# Nanobody substitutions at the interface with a DUF4377 protein

The target was a DUF4377 domain-containing protein from Flavobacteriaceae.

Target sequence: MALALIVILTFSNCSGDDSFEFSPDPTCGRNINFIVEVIPEGAGIVNRSEYVNSFGLNGLMPFQVIEYFAIPADGYQFIKWDLAPIADREENPISLIPCDINPVYTTVRIKAIFELREE

Starting nanobody, numbered sequentially along the chain: EVQLQASGGGFVQPGGSLRLSCAASGYTLSDRNMGWFRQAPGKEREFVSAILATRRGTTYYADSVKGRFTISRDNSKNTVYLQMNSLRAEDTATYYCAPVIETLSGRFIPYPQYWGQGTQVTVSS

Predicted starting complex, target first:
């Protein structure tokens, strides 16, 4: 059946810049379920905030930014965000942009990794 | 309010060098991913270079400047630098610095509220 081939050809048109379609909708039509886990359980919390940035690289285009801020419990330190299969990230907070995410994905899993602090 | 100051621009002959500085007051740069962008008249702003706060200060460059430009930071001075060597006429632009988001797709998106005034670089004989 040619549907899988058509889907592959459709994705061949998606350069990195195409995921930032210029749209008045700051989510670019994305409705992504972000699932955040704390590892190990009880090692900290993750706060979520969001805002709309009114600029893109090509001028005034709104896009939603979601920030996750990892806060260690007493005795723990934040190590990284595990985003497998995407490479780990160490920035805290981490900023995610729904308009940047490939439109075929509806769920993104994010693990906040903590370890006991060495003193 | 946070202020970013880009400076060090000027007039230079082709093949020359300039060092741009991006300094902040009221905003710590050492824990931020930072980037340089440029805009030539009649063109869109484009990415030039970025330096990460994480991953041991990994650096990134647009293909057009790779091998000629070097981004660095000095946390003791709360400053990010762009060393520009082997300058060409097409490097003529206003240069801006800003904190950036590194997206999951590997792009660098500036926080535009921090742009500041920029610094003009003009390369001509």
């Amino acid at each position: 059946m040619a549907l899988a081939l058509i889907v592959i050809l459709t994705f061949s048109n998606c350069s990195g810049d195409d995921s930032f379609e210029f749209s008045p909708d700051p989510t670019c039509g994305r409705n992504i379920n972000f699932i955040v886990e704390v590892i190990p359980e009880g090692a900290g919390i993750v706060n979520r905030s969001e805002y709309v940035n009114s600029f893109g690289l090509n001028g005034l285009m709104p896009f939603q930014v979601i920030e996750y801020f990892a806060i260690p419990a007493d005795g723990y330190q934040f190590i990284k965000w595990d985003l497998a299969p995407i490479a780990d990230r160490e920035e805290n907070p981490i900023s995610l942009i729904p308009c940047d995410i490939n439109p075929v994905y509806t769920t993104v899993r994010i693990k906040a990794i903590f370890e006991l602090r060495e003193e | 309010e946070v202020q970013l100051q880009a400076s060090g621009g000027g007039f230079v002959q082709p093949g020359g060098s300039l060092r741009l500085s991006c300094a902040a007051s009221g905003y710590t740069l050492s824990d931020r991913n930072m980037g340089w962008f440029r805009q030539a008249p009649g063109k869109e702003r484009e990415f030039v270079s970025a330096i990460l706060a994480t991953r041991r200060g990994t650096t990134y460059y647009a293909d057009s400047v790779k091998g000629r430009f070097t981004i660095s930071r000095d946390n003791s001075k709360n400053t990010v630098y762009l060393q520009m060597n082997s300058l060409r006429a097409e490097d003529t632009a206003t240069y801006y610095c800003a904190p950036v988001i590194e997206t999951l797709s590997g792009r660098f998106i500036p926080y535009p509220q921090y742009w500041g005034q920029g610094t003009q670089v003009t390369v001509s004989s």

All structures were computed, and every statement about binding was inferred from them rather than measured.

## CDR3 between target D100 and Y51

R107H, in the binder's CDR3, left computed binding about unchanged, and the starting design remained the incumbent. Arginine had formed a salt bridge with target D100, hydrogen-bonded to S19 and rested against F20. Histidine only grazed F20 and D100, the pose shifted, and binder Y111 lost its hydrogen bond to target S95. The arginine's contacts therefore appeared dispensable.

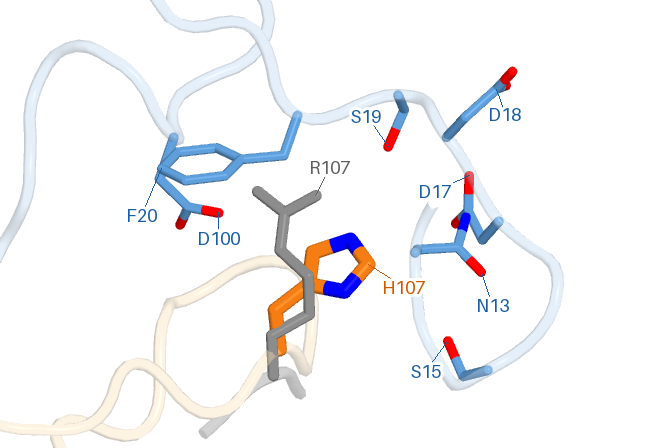
R107H near target S19, F20 and D100, with the old side chain in gray, the new one in orange and target residues in blue. In every panel, a dashed line is a polar contact in that particular model; the description keeps to bonds found in a majority of the models.

S105M, also in CDR3, was strongly disfavored by the calculation. Serine had hydrogen-bonded to target D100 through both its backbone and its side chain, whereas the methionine variant could not be placed reliably on the target. A small hydroxyl group suits a carboxylate, and a long nonpolar side chain probably removed that pairing while adding bulk.

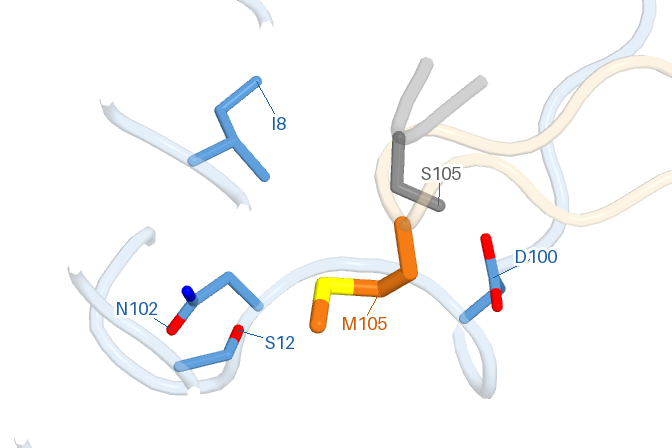
S105M with target D100 and N102.

The CDR3 variant I101M was predicted to bind far worse. Isoleucine had lain against target V65, S95 and I97, and with methionine no dependable binding geometry emerged. Because both residues are hydrophobic, this patch may depend on the compact, branched shape of isoleucine.

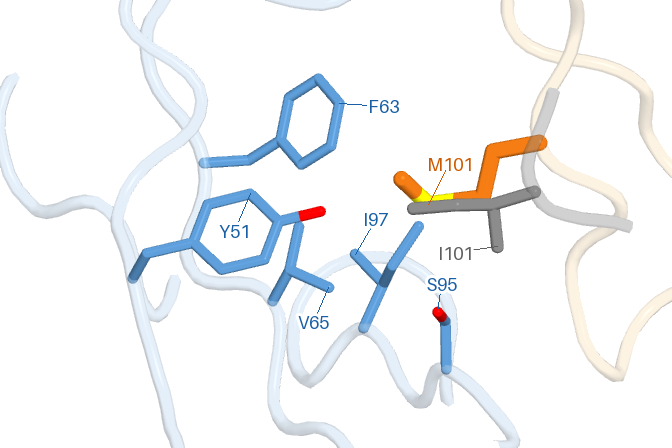
I101M among target V65, S95 and I97.

With Y111N, farther along CDR3, computed binding went up, and the variant became the incumbent. Tyrosine had leaned on target Y51 and hydrogen-bonded to S95; asparagine instead hydrogen-bonded directly to Y51. The short amide may have offered the target's ring a polar partner without requiring room for a second ring.

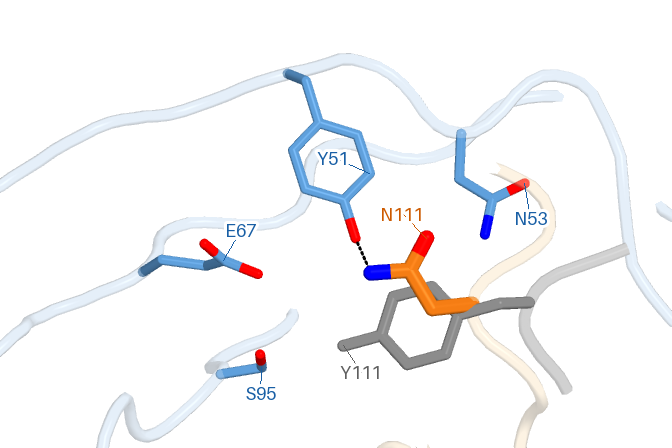
Y111N beside target Y51 and S95.

## CDR1 and CDR2 at target E90 and E91

The CDR2 substitution A53H was expected to hurt binding. Alanine had fitted against target E91, which histidine scarcely contacted. Binder R55 also lost its backbone hydrogen bond to target E90, binder I101 its contact with target I97, and binder E102 its salt bridge with target R89. These scattered losses suggested that the larger ring disturbed the seating of both CDR2 and CDR3.

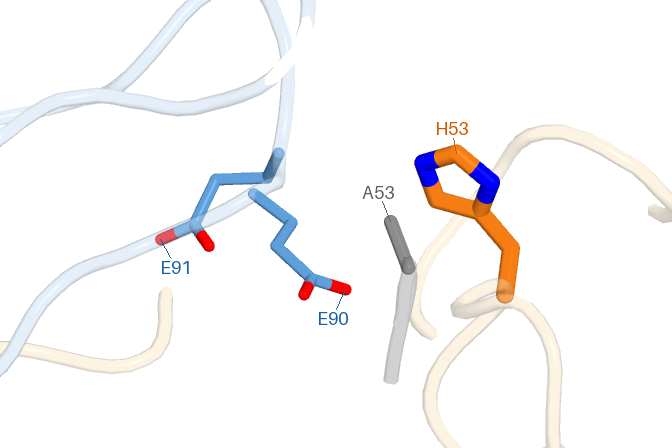
A53H next to target E90 and E91.

Computed binding fell sharply with N33K in CDR1. Asparagine had sat against target E91, and the lysine variant yielded no trustworthy complex. Although a positive charge might seem suited to a neighboring glutamate, the site may have had too little room for so long a side chain.

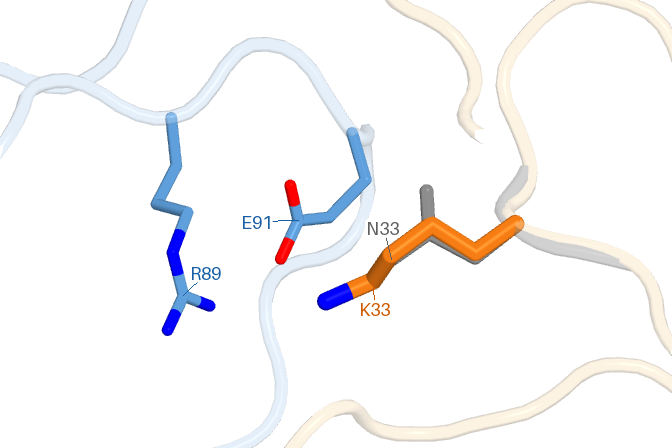
N33K with target R89 and E91, the variant superimposed on the earlier design's pose.

R55L, in CDR2, was predicted to bind much worse. Binder R55 had made a backbone hydrogen bond to target E90, and the leucine variant had no well-defined placement. Leucine keeps the same backbone, so that bond alone did not explain the result. Losing a positive charge near the acidic E90 and E91 was one plausible cause.

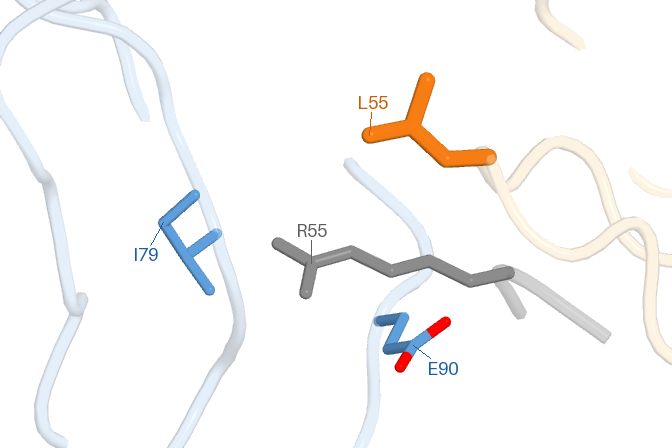
R55L near target I79 and E90.

## CDR3 at target D100 and R89

The calculation heavily disfavored S105E in CDR3. The serine's hydrogen bonds to target D100 gave way to a complex that could not be modelled with confidence. Glutamate would bring a like charge to D100, but neutral methionine had fared similarly, so the shared problem was more likely the loss of a small hydrogen-bond donor.

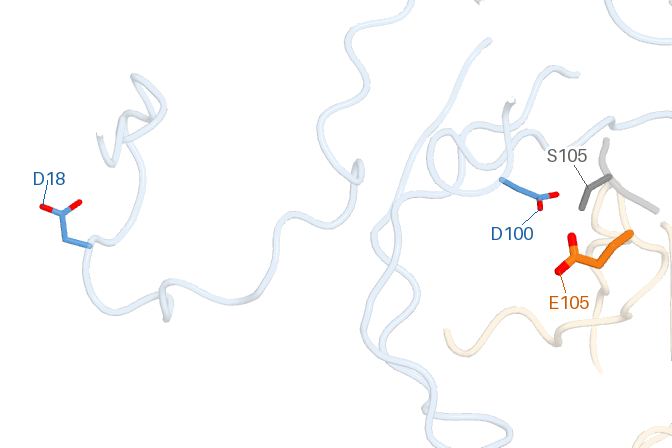
S105E with target D18 and D100.

E102Y, in CDR3, was predicted to bind better and joined Y111N in the incumbent. Glutamate had formed a salt bridge and a backbone hydrogen bond with target R89, but had also sat close to the negative E91. Tyrosine simply lay against R89. New backbone hydrogen bonds linked binder A53 to target N92 and binder L104 to target R89, and binder T54 reached target E91. In exchange, binder R55 and T103 lost hydrogen bonds to target E90 and D100, respectively, and binder I101 left target S95. Relief of charge repulsion, together with an aromatic face for the arginine, may have outweighed the lost salt bridge.

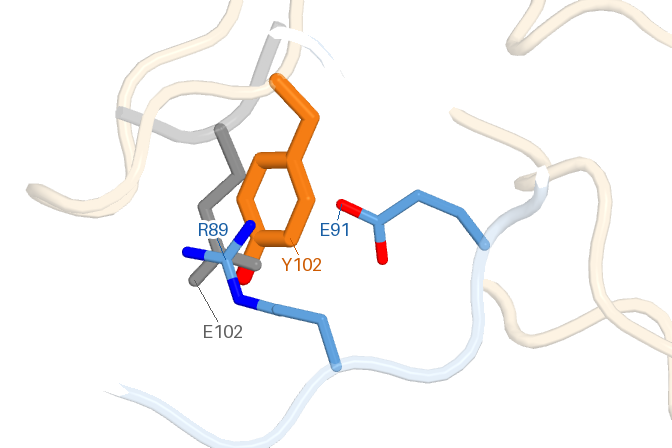
E102Y beside target R89 and E91.

## The end of CDR3 along target Y51 to F55

P112E was favored by the calculation and was carried forward with Y111N and E102Y. Proline had only rested on target F55. Glutamate kept that contact, hydrogen-bonded to target S54 and the F55 backbone, and used its own backbone to bond with target N53. Elsewhere, binder N33 engaged target E91 and the P93 backbone, and framework R45 met target F55, while binder L104 and S105 lost backbone bonds to target D100. Proline lacks a backbone NH, so the gain could have come from the main chain, the side chain or both.

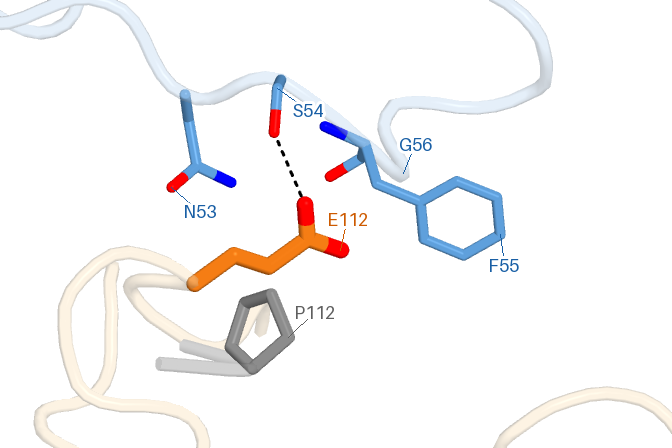
P112E along target N53, S54 and F55.

At the same position, E112L lowered computed binding. Leucine retained the backbone bond to target N53 and touched S54, but lost the side-chain hydrogen bonds and the packing against F55. Binder R45, I101 and I109 also parted from target F55, Y51 and L57, respectively. A bulky, branched nonpolar group probably fitted poorly against the polar edge of this loop.

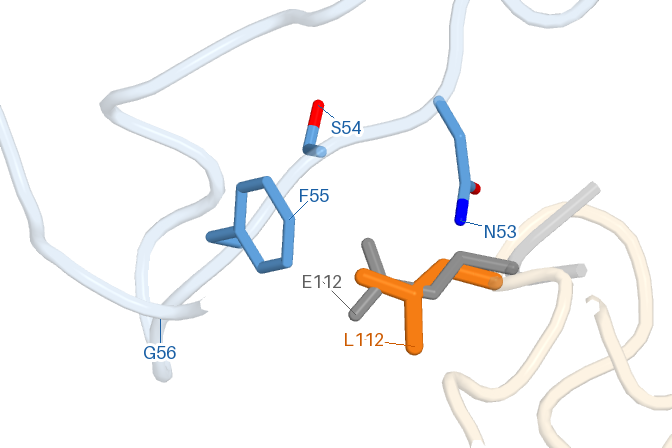
E112L along target N53, S54 and F55.

The neighboring substitution N111F was expected to hurt binding severely. Phenylalanine preserved contact with target Y51 but could not reproduce the asparagine's hydrogen bond. Although other CDR3 residues gained packing, binder N33 lost target E91 and P93, and binder R45 lost target F55. Both the added bulk and the missing polar group may have contributed.

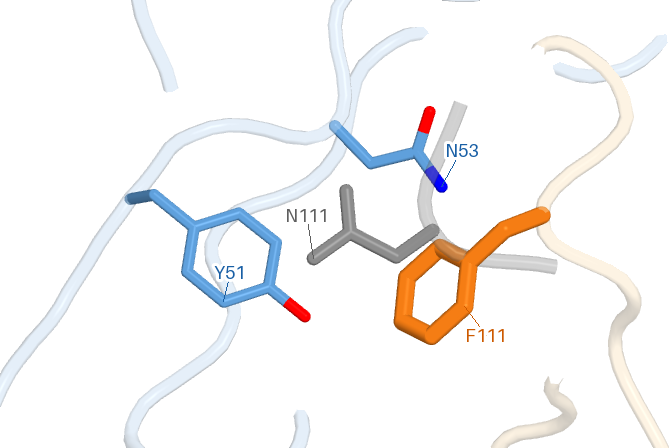
N111F with target Y51 and N53.

## Aromatic and charged patches facing the three loops

D31T, in CDR1, made no appreciable difference to computed binding and was not retained. Aspartate and threonine each only brushed target F69, N92 and P93, consistent with a peripheral position where neither side chain contributed much.

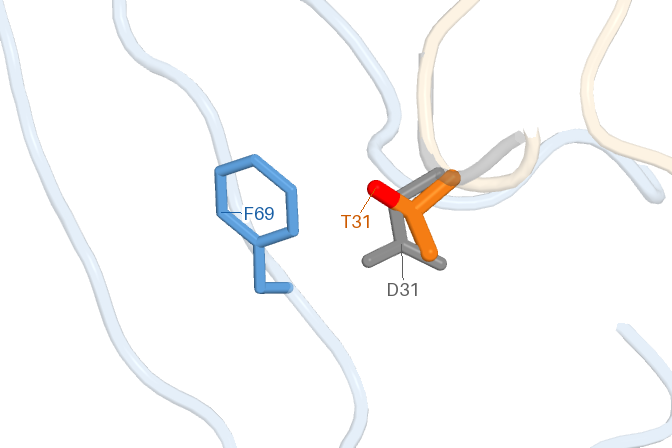
D31T near target F69.

The CDR3 variant Y102D was predicted to bind far worse than the incumbent. Tyrosine had lain against both target R89 and E91; aspartate made just a backbone hydrogen bond to R89, and the pose moved. Binder N33, L52 and A53 lost their links to target P93, E91 and N92, respectively, and new CDR1 and CDR2 contacts did not compensate. As with the original glutamate, an acid near E91 appeared less suitable than a neutral aromatic ring.

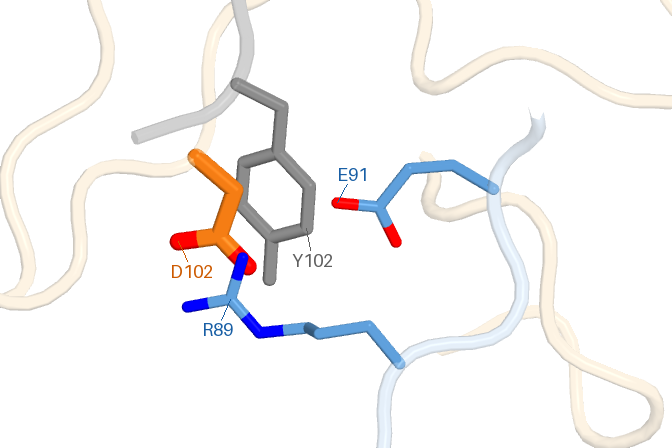
Y102D beside target R89 and E91.

N111Y, which restored the starting CDR3 residue, was disfavored by the calculation. Like asparagine, tyrosine now both touched and hydrogen-bonded to target Y51, so the local contacts did not explain the decline. Binder T103 and L104 gained contacts with target D100, but binder N33 and R45 lost the same partners as with phenylalanine. A large ring here may have altered how the binder sat, with tyrosine's hydrogen bond softening the penalty.

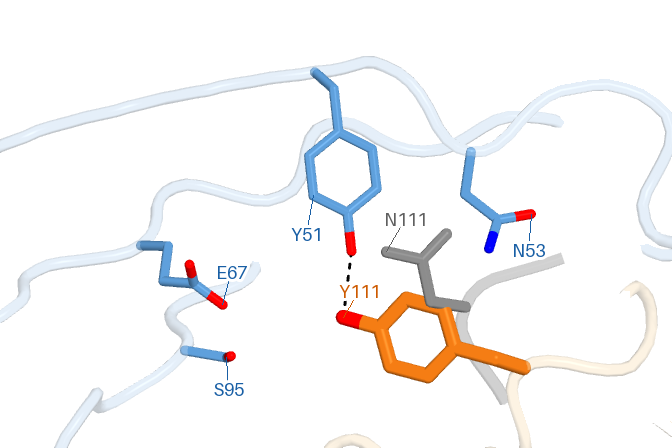
N111Y among target Y51, N53, E67 and S95.

Computed binding dropped steeply with T54E in CDR2. Threonine had contacted target E90 and E91, whereas glutamate touched only E90. Binder N33, L52 and R55 lost their hold on target P93, E91 and I79, respectively, even as CDR3 gained contacts at target D100. Repulsion from the target's adjacent glutamates was the likely cause.

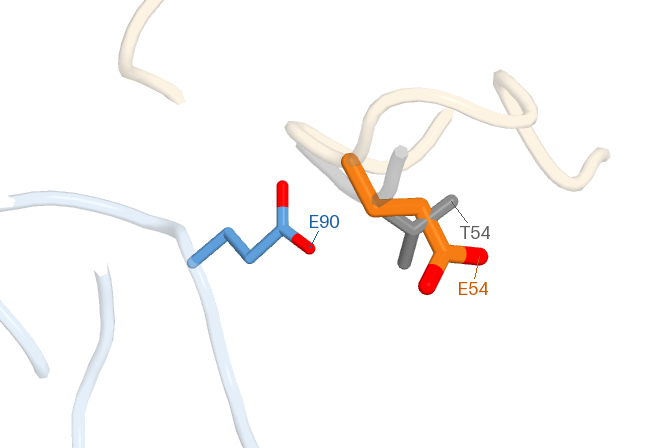
T54E near target E90, with the earlier binder superimposed on the new pose.

The CDR3 variant E112A was predicted to bind about as well as the incumbent, which kept its glutamate. Alanine preserved the backbone bond to target N53 and nestled against S54 and F55 without side-chain hydrogen bonds. Binder I101 gained contact with target F63, and binder S105 regained its backbone bond to target D100. The benefit of P112E thus probably owed more to freeing the backbone than to adding a carboxylate, although leucine had shown that the side chain still had to fit.

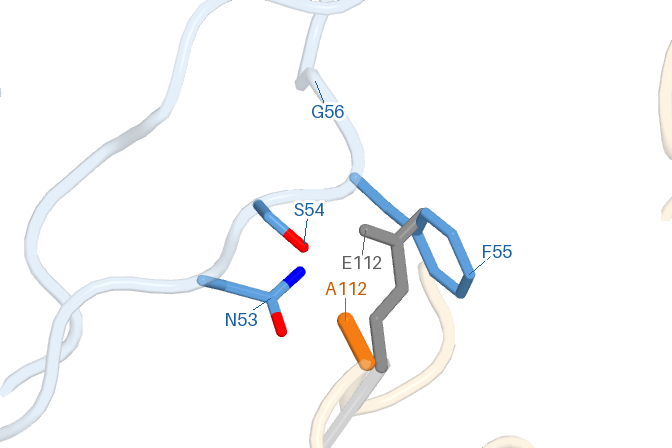
E112A along target N53, S54 and F55.

R32T, in CDR1, was strongly disfavored by the calculation. Arginine had formed a salt bridge with target E67, while threonine made no persistent target contact. The pose shifted: binder N33 and R45 lost their contacts, and binder L104 gained target L83 and I86. The long, positive side chain appeared to help fix the binder's orientation.

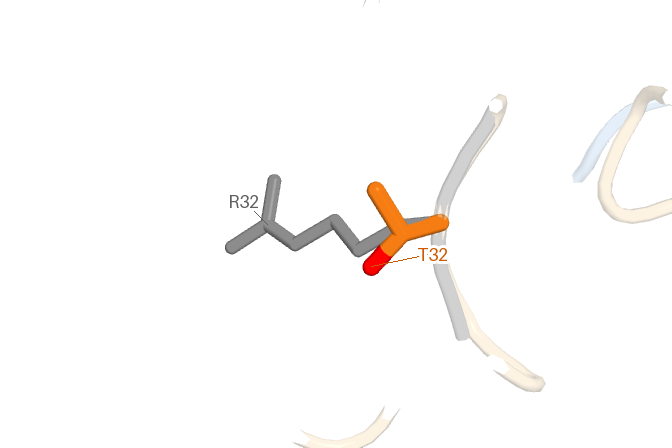
R32T with the earlier binder superimposed on the new pose and no target residue close enough to be drawn.

## The whole interface

The best design overall combined E102Y, Y111N and P112E. It was predicted to bind far better than the starting nanobody, and its interface was modelled with confidence.

Final sequence: EVQLQASGGGFVQPGGSLRLSCAASGYTLSDRNMGWFRQAPGKEREFVSAILATRRGTTYYADSVKGRFTISRDNSKNTVYLQMNSLRAEDTATYYCAPVIYTLSGRFIPNEQYWGQGTQVTVSS

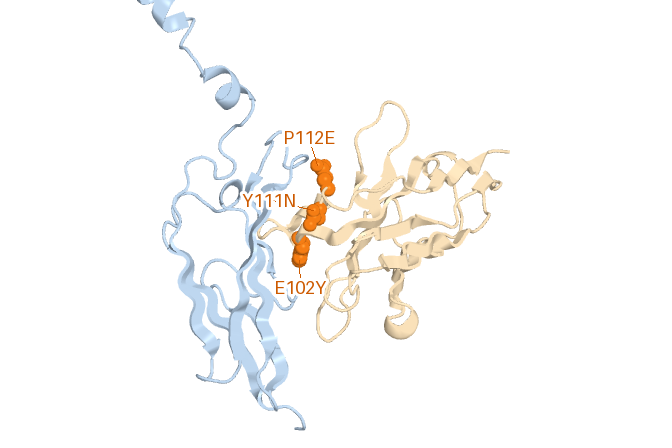
The final complex, with the target in pale blue, the binder in pale orange and the side chains changed by E102Y, Y111N and P112E as orange spheres.

Along the target's charged stretch from R89 to P93, the predictions favored a neutral aromatic residue at binder position 102 and compact, uncharged residues at 33, 53 and 54. They disfavored acids at 54 and 102, near target E90 and E91, and also the larger lysine at 33 and histidine at 53. Arginine was preferred at binder position 32, opposite target E67, and at 55, where the reason was less clear.

Across the rest of CDR3, the predictions favored branched isoleucine at 101 against target V65 and I97, a small hydroxyl at 105 for target D100, and a short amide rather than a ring at 111 for target Y51. Methionine at 101 or 105 and glutamate at 105 were strongly disfavored. Position 112 fared best with a backbone free to bond to target N53 and a side chain, glutamate or alanine but not leucine, that fitted beside S54 and F55. Binder positions 31 and 107 each tolerated the one substitution tried.